Scientist: The target is butyrophilin subfamily 2 member A2-like, from Clupeoidei.

Target sequence: MAAAVMDKDFKLDTPDPVVWASVGDVTLPCHLSPETSAVAMEIRWFKRTDCIYLYKNGHVTVREGYEGRVSVNTQELQRGDVSLRLRENTWGDKGVYTCQVISGEHKEEGRVGITGKSPVPLL

Starting binder: QSRAEEMFEDFLDIADLFLDYMEKKASKDDKEGRKLIERYKEYYDEFDDLFQNVNFEDEKDLKKLQKAMERLLEIARKLRKLFQ

Backbone model:
């Protein structure tokens, strides 16, 4: 039996946690600190209470409505970069997102917000 | 009503996160930064109060909320420039 012993001291670092986005692609930063591989970990991203992206056991599941729009660069997981790329963001994508990383019984969370450069018009 | 309410609630959450970040970033000796942060907090409290008392079927109430949101965004832009 080979058990993966993860660094239980890691935290999630969300530098500059409010992203000022124009239309288009945006990156929501989230990194393990100190640098720790997340390849064997479970990674979840939430918009409010909805899980929009799940990486578990090397498998990616994306919520309906986000297909083709959200991703994490899985080659960077080895460096602990679990940042979410959100493509074609619109006014409806603004708000606070949560990155959640789980390793065994250890769980860490970070928050990243997306806001626009202009006020949202009332529709 | 839930769509408009959700949008403004999301903005309130963003504003709170931004304030927390700015308070950690500004030193006690940064008079310009601290002044802008205090103004931001004042407008945040006004926005929060408006949100808690809003009638989402009242166009006048929604316009007040929108205007308060615009004021917060303007100060946030100034704070971003100051701490770049």
């Amino acid at each position: 039996m080979a058990a993966a012993v993860m660094d239980k001291d890691f935290k999630l670092d969300t530098p500059d946690p409010v992203v000022w986005a124009s239309v288009g692609d945006v990156t929501l930063p989230c990194h393990l600190s100190p640098e720790t591989s997340a390849v064997a970990m479970e990674i979840r991203w939430f918009k409010r209470t909805d899980c929009i992206y799940l990486y578990k056991n090397g498998h990616v599941t994306v919520r309906e409505g986000y297909e083709g729009r959200v991703s994490v660069n899985t080659q960077e997981l080895q460096r602990g970069d679990v940042s979410l790329r959100l493509r074609e963001n619109t006014w409806g994508d603004k708000g606070v997102y949560t990155c959640q990383v789980i390793s065994g019984e250890h769980k860490e969370e970070g928050r990243v917000g997306i806001t626009g450069k202009s006020p949202v018009p009332l529709l | 009503q839930s769509r408009a309410e959700e949008m403004f609630e999301d903005f309130l959450d963003i504003a709170d996160l931004f304030l927390d970040y700015m308070e950690k970033k500004a030193s006690k000796d940064d008079k310009e930064g601290r002044k802008l942060i205090e103004r931001y907090k004042e407008y945040y409290d006004e926005f929060d109060d408006l949100f808690q008392n809003v009638n989402f079927e009242d166009e006048k109430d929604l316009k007040k909320l929108q205007k308060a949101m615009e004021r917060l965004l303007e100060i946030a832009r100034k704070l971003r420039k100051l701490f770049q």

Colleague: All structures and binding effects here are inferred by computation, not observed.

Scientist: How would you classify the binder variant with I to K at position 14 and L to N at 62?

Colleague: Strongly affinity-reducing, by prediction, with no reliable pose. I14 rests against the target's G95 and T115, where lysine may bury a charge. L62 has no steady target contact, though its replacement could also matter.

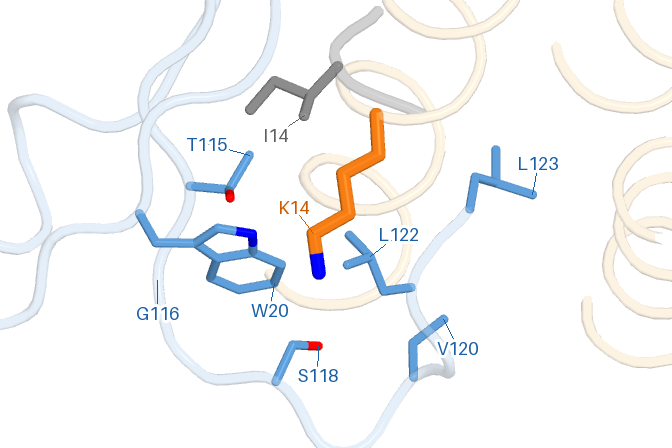
I to K at position 14 near target T115, G116 and S118, with the old side chain gray, the new one orange and target residues blue. Each close-up shows one of several predicted models, with close polar atoms joined by dashes; the text counts only contacts that most of the models share.

Scientist: Would M to V at position 7 and D to R at 10 improve the binder?

Colleague: Probably not; it looks far worse, and no convincing complex emerges. M7 touches the target's L122, and D10 forms a salt bridge with its R48. Reversing that charge plausibly turns attraction into repulsion.

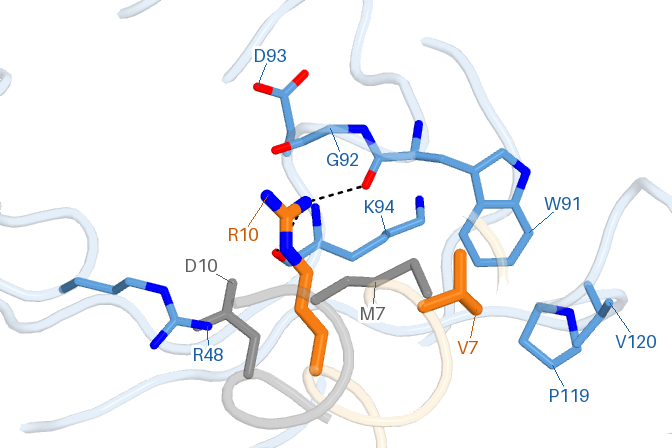
D to R at position 10 and M to V at 7, with target R48, W91, K94 and V120.

Scientist: Does the target get a stronger partner from L to P at position 17, F to R at 18, Y to N at 21 and R to I at 77?

Colleague: No, a much weaker predicted partner, without a dependable pose. The first three originally cover a target patch including P17, V18 and V96, while R77 hydrogen-bonds to the target's K117 backbone. Proline may disrupt the first helix, and the polar replacements remove hydrophobic surface.

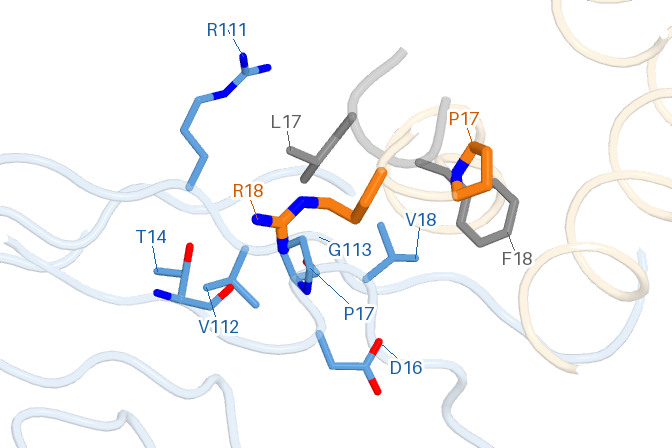
L to P at position 17 and F to R at 18, overlaid on the earlier pose near target P17, V18 and R111.

Scientist: Should I to V at position 14, L to A at 17, Y to I at 21 and R to L at 80 bind worse than the reference?

Colleague: Yes, far worse in the prediction, which finds no trustworthy pose. All four original residues touch the target. Alanine probably cannot replace L17 against target V18, V96, R111 and V112, but no substitution is isolated.

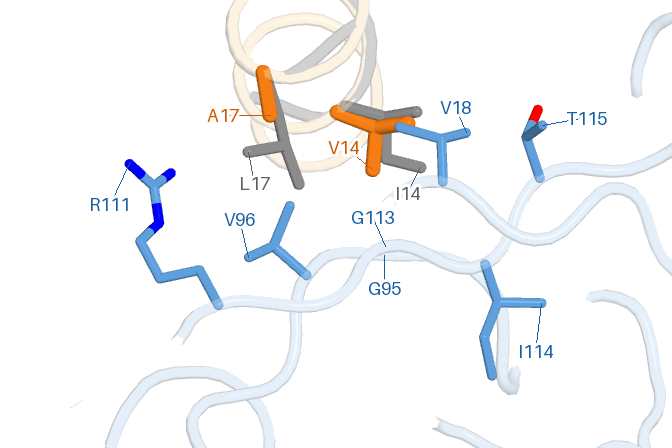
L to A at position 17 and I to V at 14, overlaid on the earlier pose near target V18, V96 and R111.

Scientist: Are F to N at position 18, Q to L at 66 and R to F at 77 likely to strengthen binding?

Colleague: No, probably neutral. N18 still meets target V18. Positions 66 and 77 lose hydrogen bonds to the target backbone, but F77 lies against target W20 and the binder's R80 gains a salt bridge to target D16, perhaps compensating.

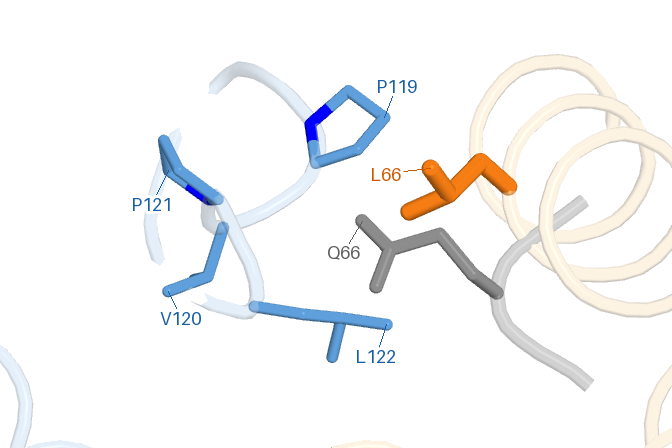
Q to L at position 66, beside target P119, V120 and L122.

Scientist: How do you classify R to P at position 3, D to N at 10, F to Y at 18 and E to I at 46?

Colleague: Predicted affinity-enhancing, so this becomes the reference. N10 gives up the salt bridge to target R48, which the binder's D13 takes over, and hydrogen-bonds to the target's K94 backbone. Y18 reaches target W20 as well as V18. Either gain could help; positions 3 and 46 make no steady contact.

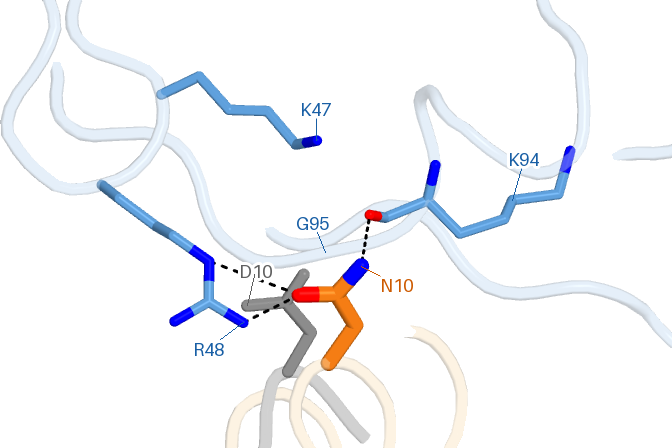
D to N at position 10, with target R48, K94 and G95.

Scientist: Would E to R at position 6, N to S at 10 and L to E at 73 make it better?

Colleague: Probably not; it looks worse. Position 6 stays off the target, and S10 keeps the hydrogen bond but loses the packing. L73 covers target W20, S118 and P119, whereas glutamate only grazes G116, suggesting that charge suits this largely nonpolar spot poorly.

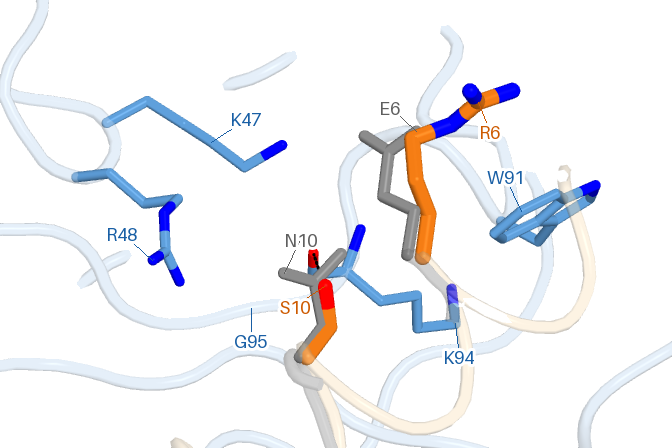
N to S at position 10 and E to R at 6, near target R48, K94 and G95.

Scientist: Do E to D at position 9, N to L at 10 and Y to W at 21 give a stronger partner?

Colleague: No, a weaker one is predicted. The shorter D9 loses the salt bridge to target R48, and leucine's side chain cannot hydrogen-bond to target K94. W21 finds the target's T14 backbone, but the pose shifts, and the binder's L17 leaves target V18.

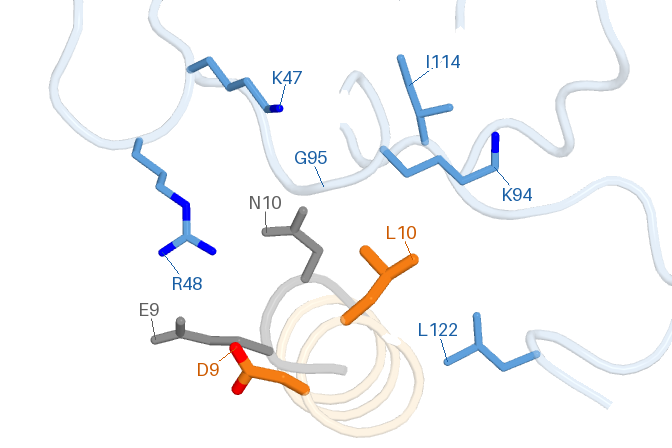
N to L at position 10 and E to D at 9, near target R48, K94 and G95.

Scientist: Should L to Q at position 73 and R to W at 80 bind worse?

Colleague: Yes, worse than the reference, as modelled. The binder shifts, and both positions leave target W20: Q73 moves to target L122 and L123, and W80 to V120 and P121. This again hints that position 73 prefers a hydrophobic residue, although the bulky tryptophan may contribute.

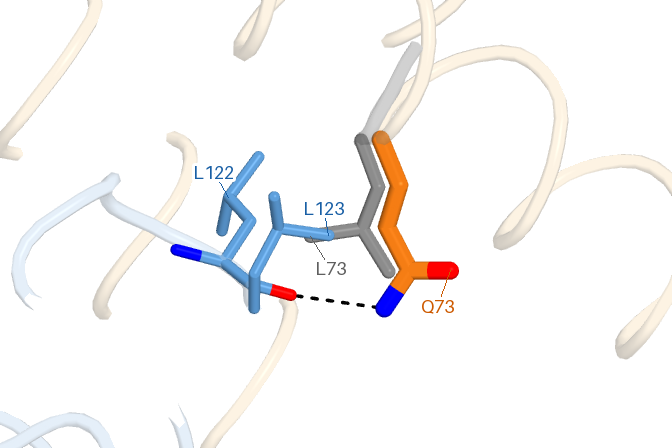
L to Q at position 73, with the old binder overlaid on the new pose beside target L122 and L123.

Scientist: Are I to V at position 14 and K to E at 67 likely to strengthen binding?

Colleague: Yes, a large gain is predicted, and both carry forward. V14 keeps target G95 and T115 and adds V18 and G113. Glycines leave the target backbone exposed, so a compact side chain may let the helix sit closer. Position 67 makes no steady contact, but its charge reversal could contribute.

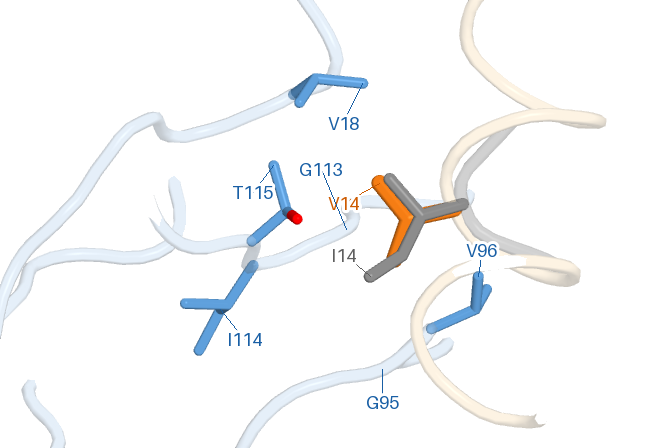
I to V at position 14, among target V18, G95, G113 and T115.

Scientist: How would you classify F to L at position 8, E to Q at 9 and D to E at 20?

Colleague: Affinity-enhancing in the prediction, making this the reference. L8 touches target V120 as well as L122. Q9 abandons the salt bridge to target R48, while E20, one carbon longer than aspartate, reaches target R111 to form another. Those gains apparently outweigh the loss.

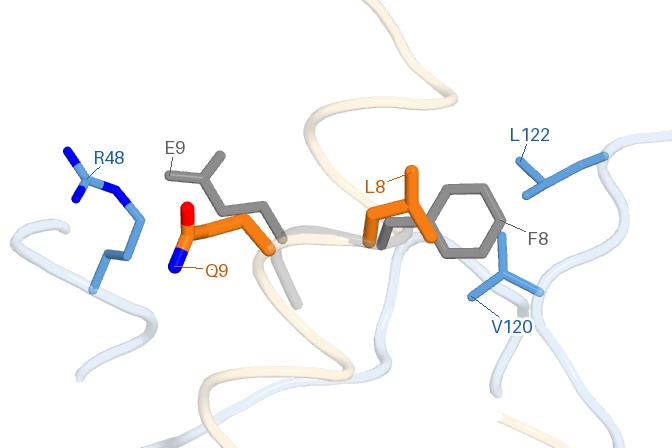
F to L at position 8 and E to Q at 9, with target R48, V120 and L122.

Scientist: Would E to A at position 42 and Y to F at 43 improve it?

Colleague: Probably not; it looks unchanged. Both lie in the second helix, without steady target contact before or after.

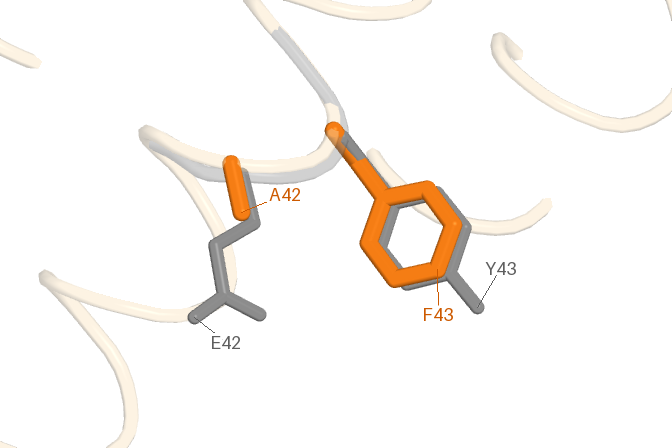
E to A at position 42 and Y to F at 43, with no target residue close enough to show.

Scientist: Do Y to I at position 21, Y to F at 43 and E to K at 57 give a stronger partner?

Colleague: No, an equivalent one is expected. I21 loses tyrosine's hydrogen bond to the target's P15 backbone but keeps touching P17, which may be enough. The other two positions stay off the interface.

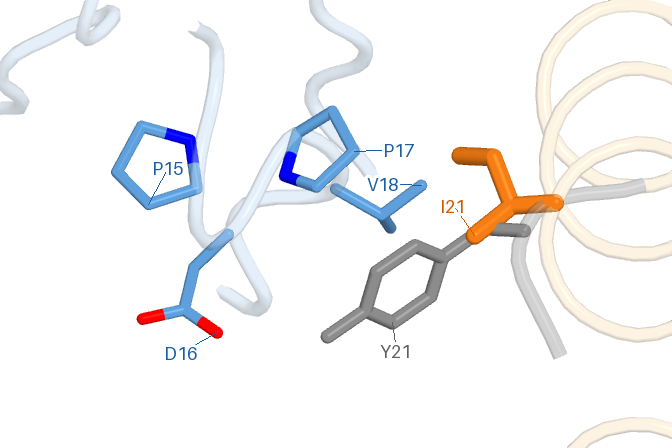
Y to I at position 21, beside target P15, D16 and P17.

Scientist: Should V to A at position 14 and Y to L at 21 bind worse?

Colleague: Yes, predicted binding is weaker. A14 retains only target T115, losing V18, G95, G113 and I114. L21 keeps target P17, just as the tolerated isoleucine does, so the likelier cause is that alanine underfills its site.

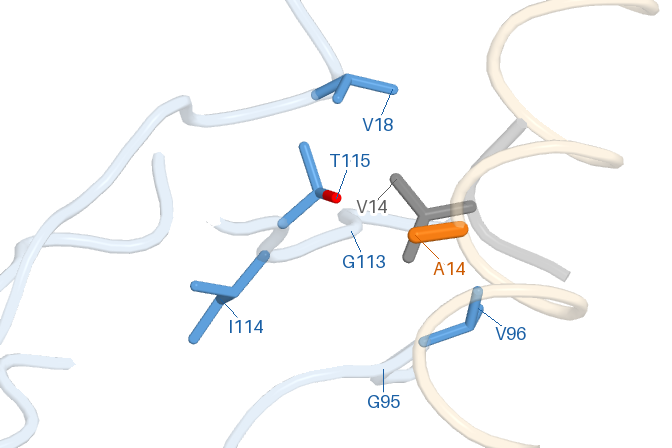
V to A at position 14, among target V18, G95, G113 and T115.

Scientist: Are F to R at position 11, L to V at 62, Q to N at 66 and M to Y at 69 likely to strengthen binding?

Colleague: No, they probably weaken it. R11, N66 and Y69 all gain hydrogen bonds to the target. However, positions 11 and 69 stop packing against target V120, and V62 loses target L123. Polar contacts seem a poor exchange for covering this hydrophobic tail.

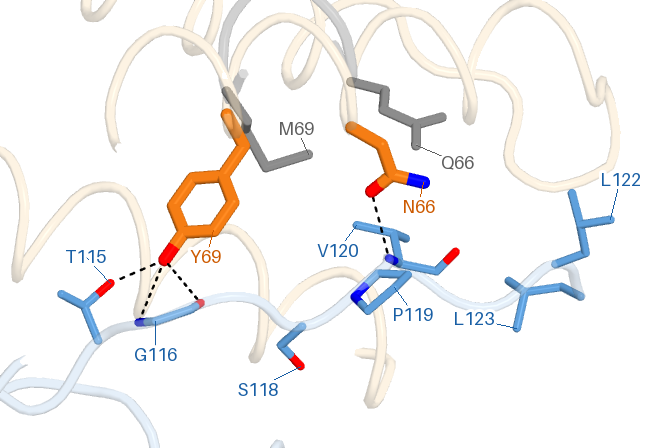
M to Y at position 69 and Q to N at 66, near target T115, G116, P119 and V120.

Scientist: How do you classify E to Q at position 6 and K to E at 31?

Colleague: Neutral, by prediction. Neither original residue holds the target steadily; Q6 merely brushes target R48, and E31 stays clear.

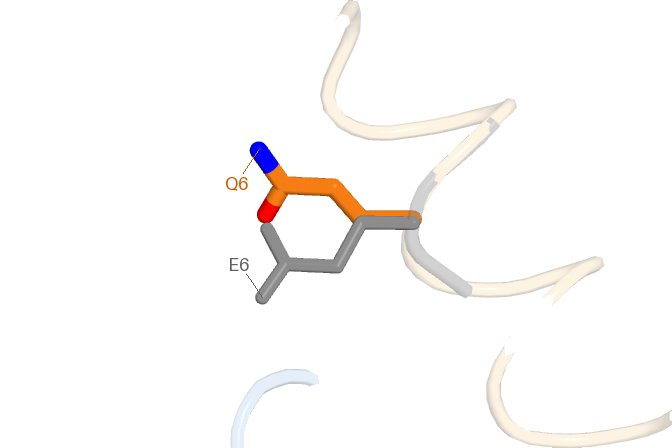
E to Q at position 6, with no target residue near enough to draw.

Scientist: Would L to E at position 8, L to F at 65 and M to V at 69 make it better?

Colleague: Probably not; it looks much worse. Positions 8 and 65 both lose target L122, and the shorter V69 loses target V120. The binder's M7, F11 and L62 also shed contacts there, suggesting that added charge and altered shapes loosen the whole hydrophobic cluster.

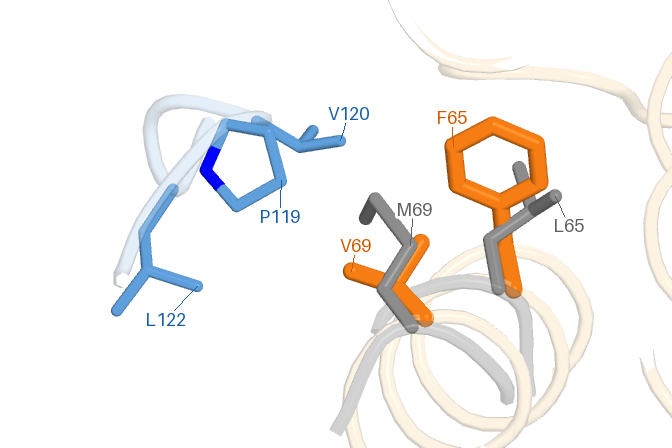
M to V at position 69 and L to F at 65, with target P119, V120 and L122.

Scientist: Do Y to I at position 21 and K to E at 60 give a stronger partner?

Colleague: No, a comparable one in the prediction. Isoleucine again keeps only target P17, and position 60 has no steady contact, so tyrosine's hydrogen bond appears dispensable.

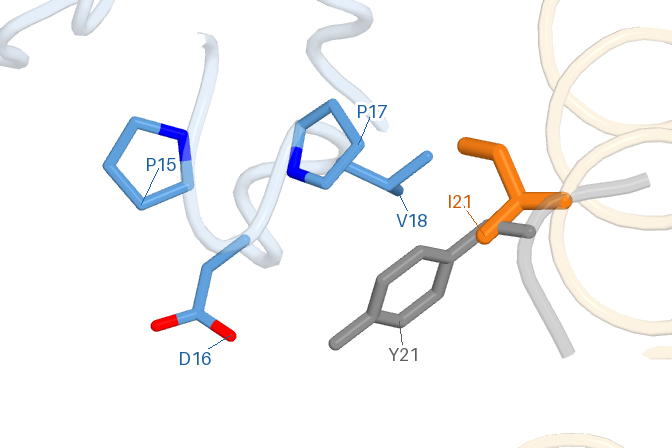
Y to I at position 21, near target P15, D16, P17 and V18.

Scientist: Should E to Q at position 6 and E to K at 57 bind worse?

Colleague: No, predicted binding is about the same. Neither position engages the target steadily before or after, which may explain why their charges matter little.

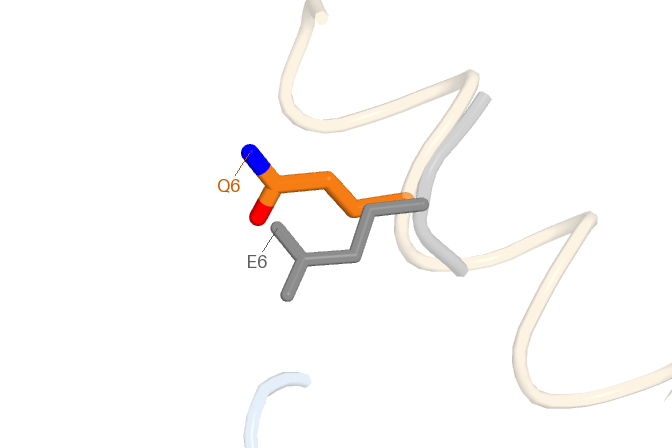
E to Q at position 6, with no target residue within drawing range.

Scientist: Which design comes out best?

Colleague: The reference carrying P3, L8, Q9, N10, V14, Y18, E20, I46 and E67. It is predicted to bind far better than the start, with a confidently modelled interface.

Final binder: QSPAEEMLQNFLDVADLYLEYMEKKASKDDKEGRKLIERYKEYYDIFDDLFQNVNFEDEKDLKKLQEAMERLLEIARKLRKLFQ

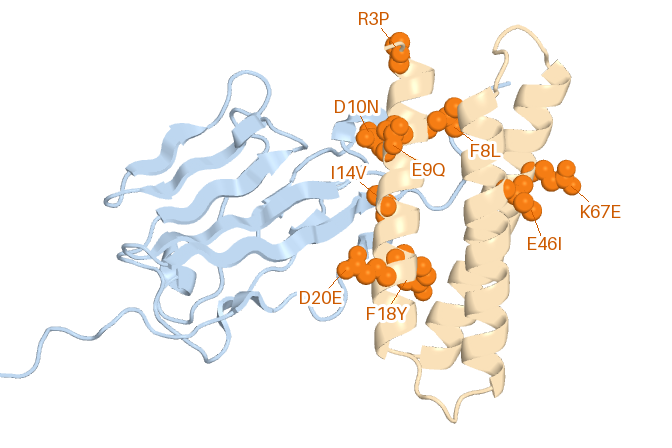
The final complex, with the target pale blue, the binder pale orange and substituted side chains as orange spheres.

Scientist: What does this target want from a binder?

Colleague: The predictions favor hydrophobic packing from the first and third helices, though substitutions come in groups, so individual roles are inferred. The binder's compact V14 fits against target G95, G113 and T115, with L17 covering V18 and V96. Binder L8, F11, L62, L65, M69 and L73 enclose the target's tail from S118 to L123, while Y18 and R80 meet target W20.

Polar groups suit the edges: N10 at the target's K94 backbone and E20 at its R111. Position 21 accepts tyrosine or isoleucine against target P17. The predictions argue against lysine or alanine at 14, proline or alanine at 17, arginine at 10, and polar replacements in the cluster around the tail.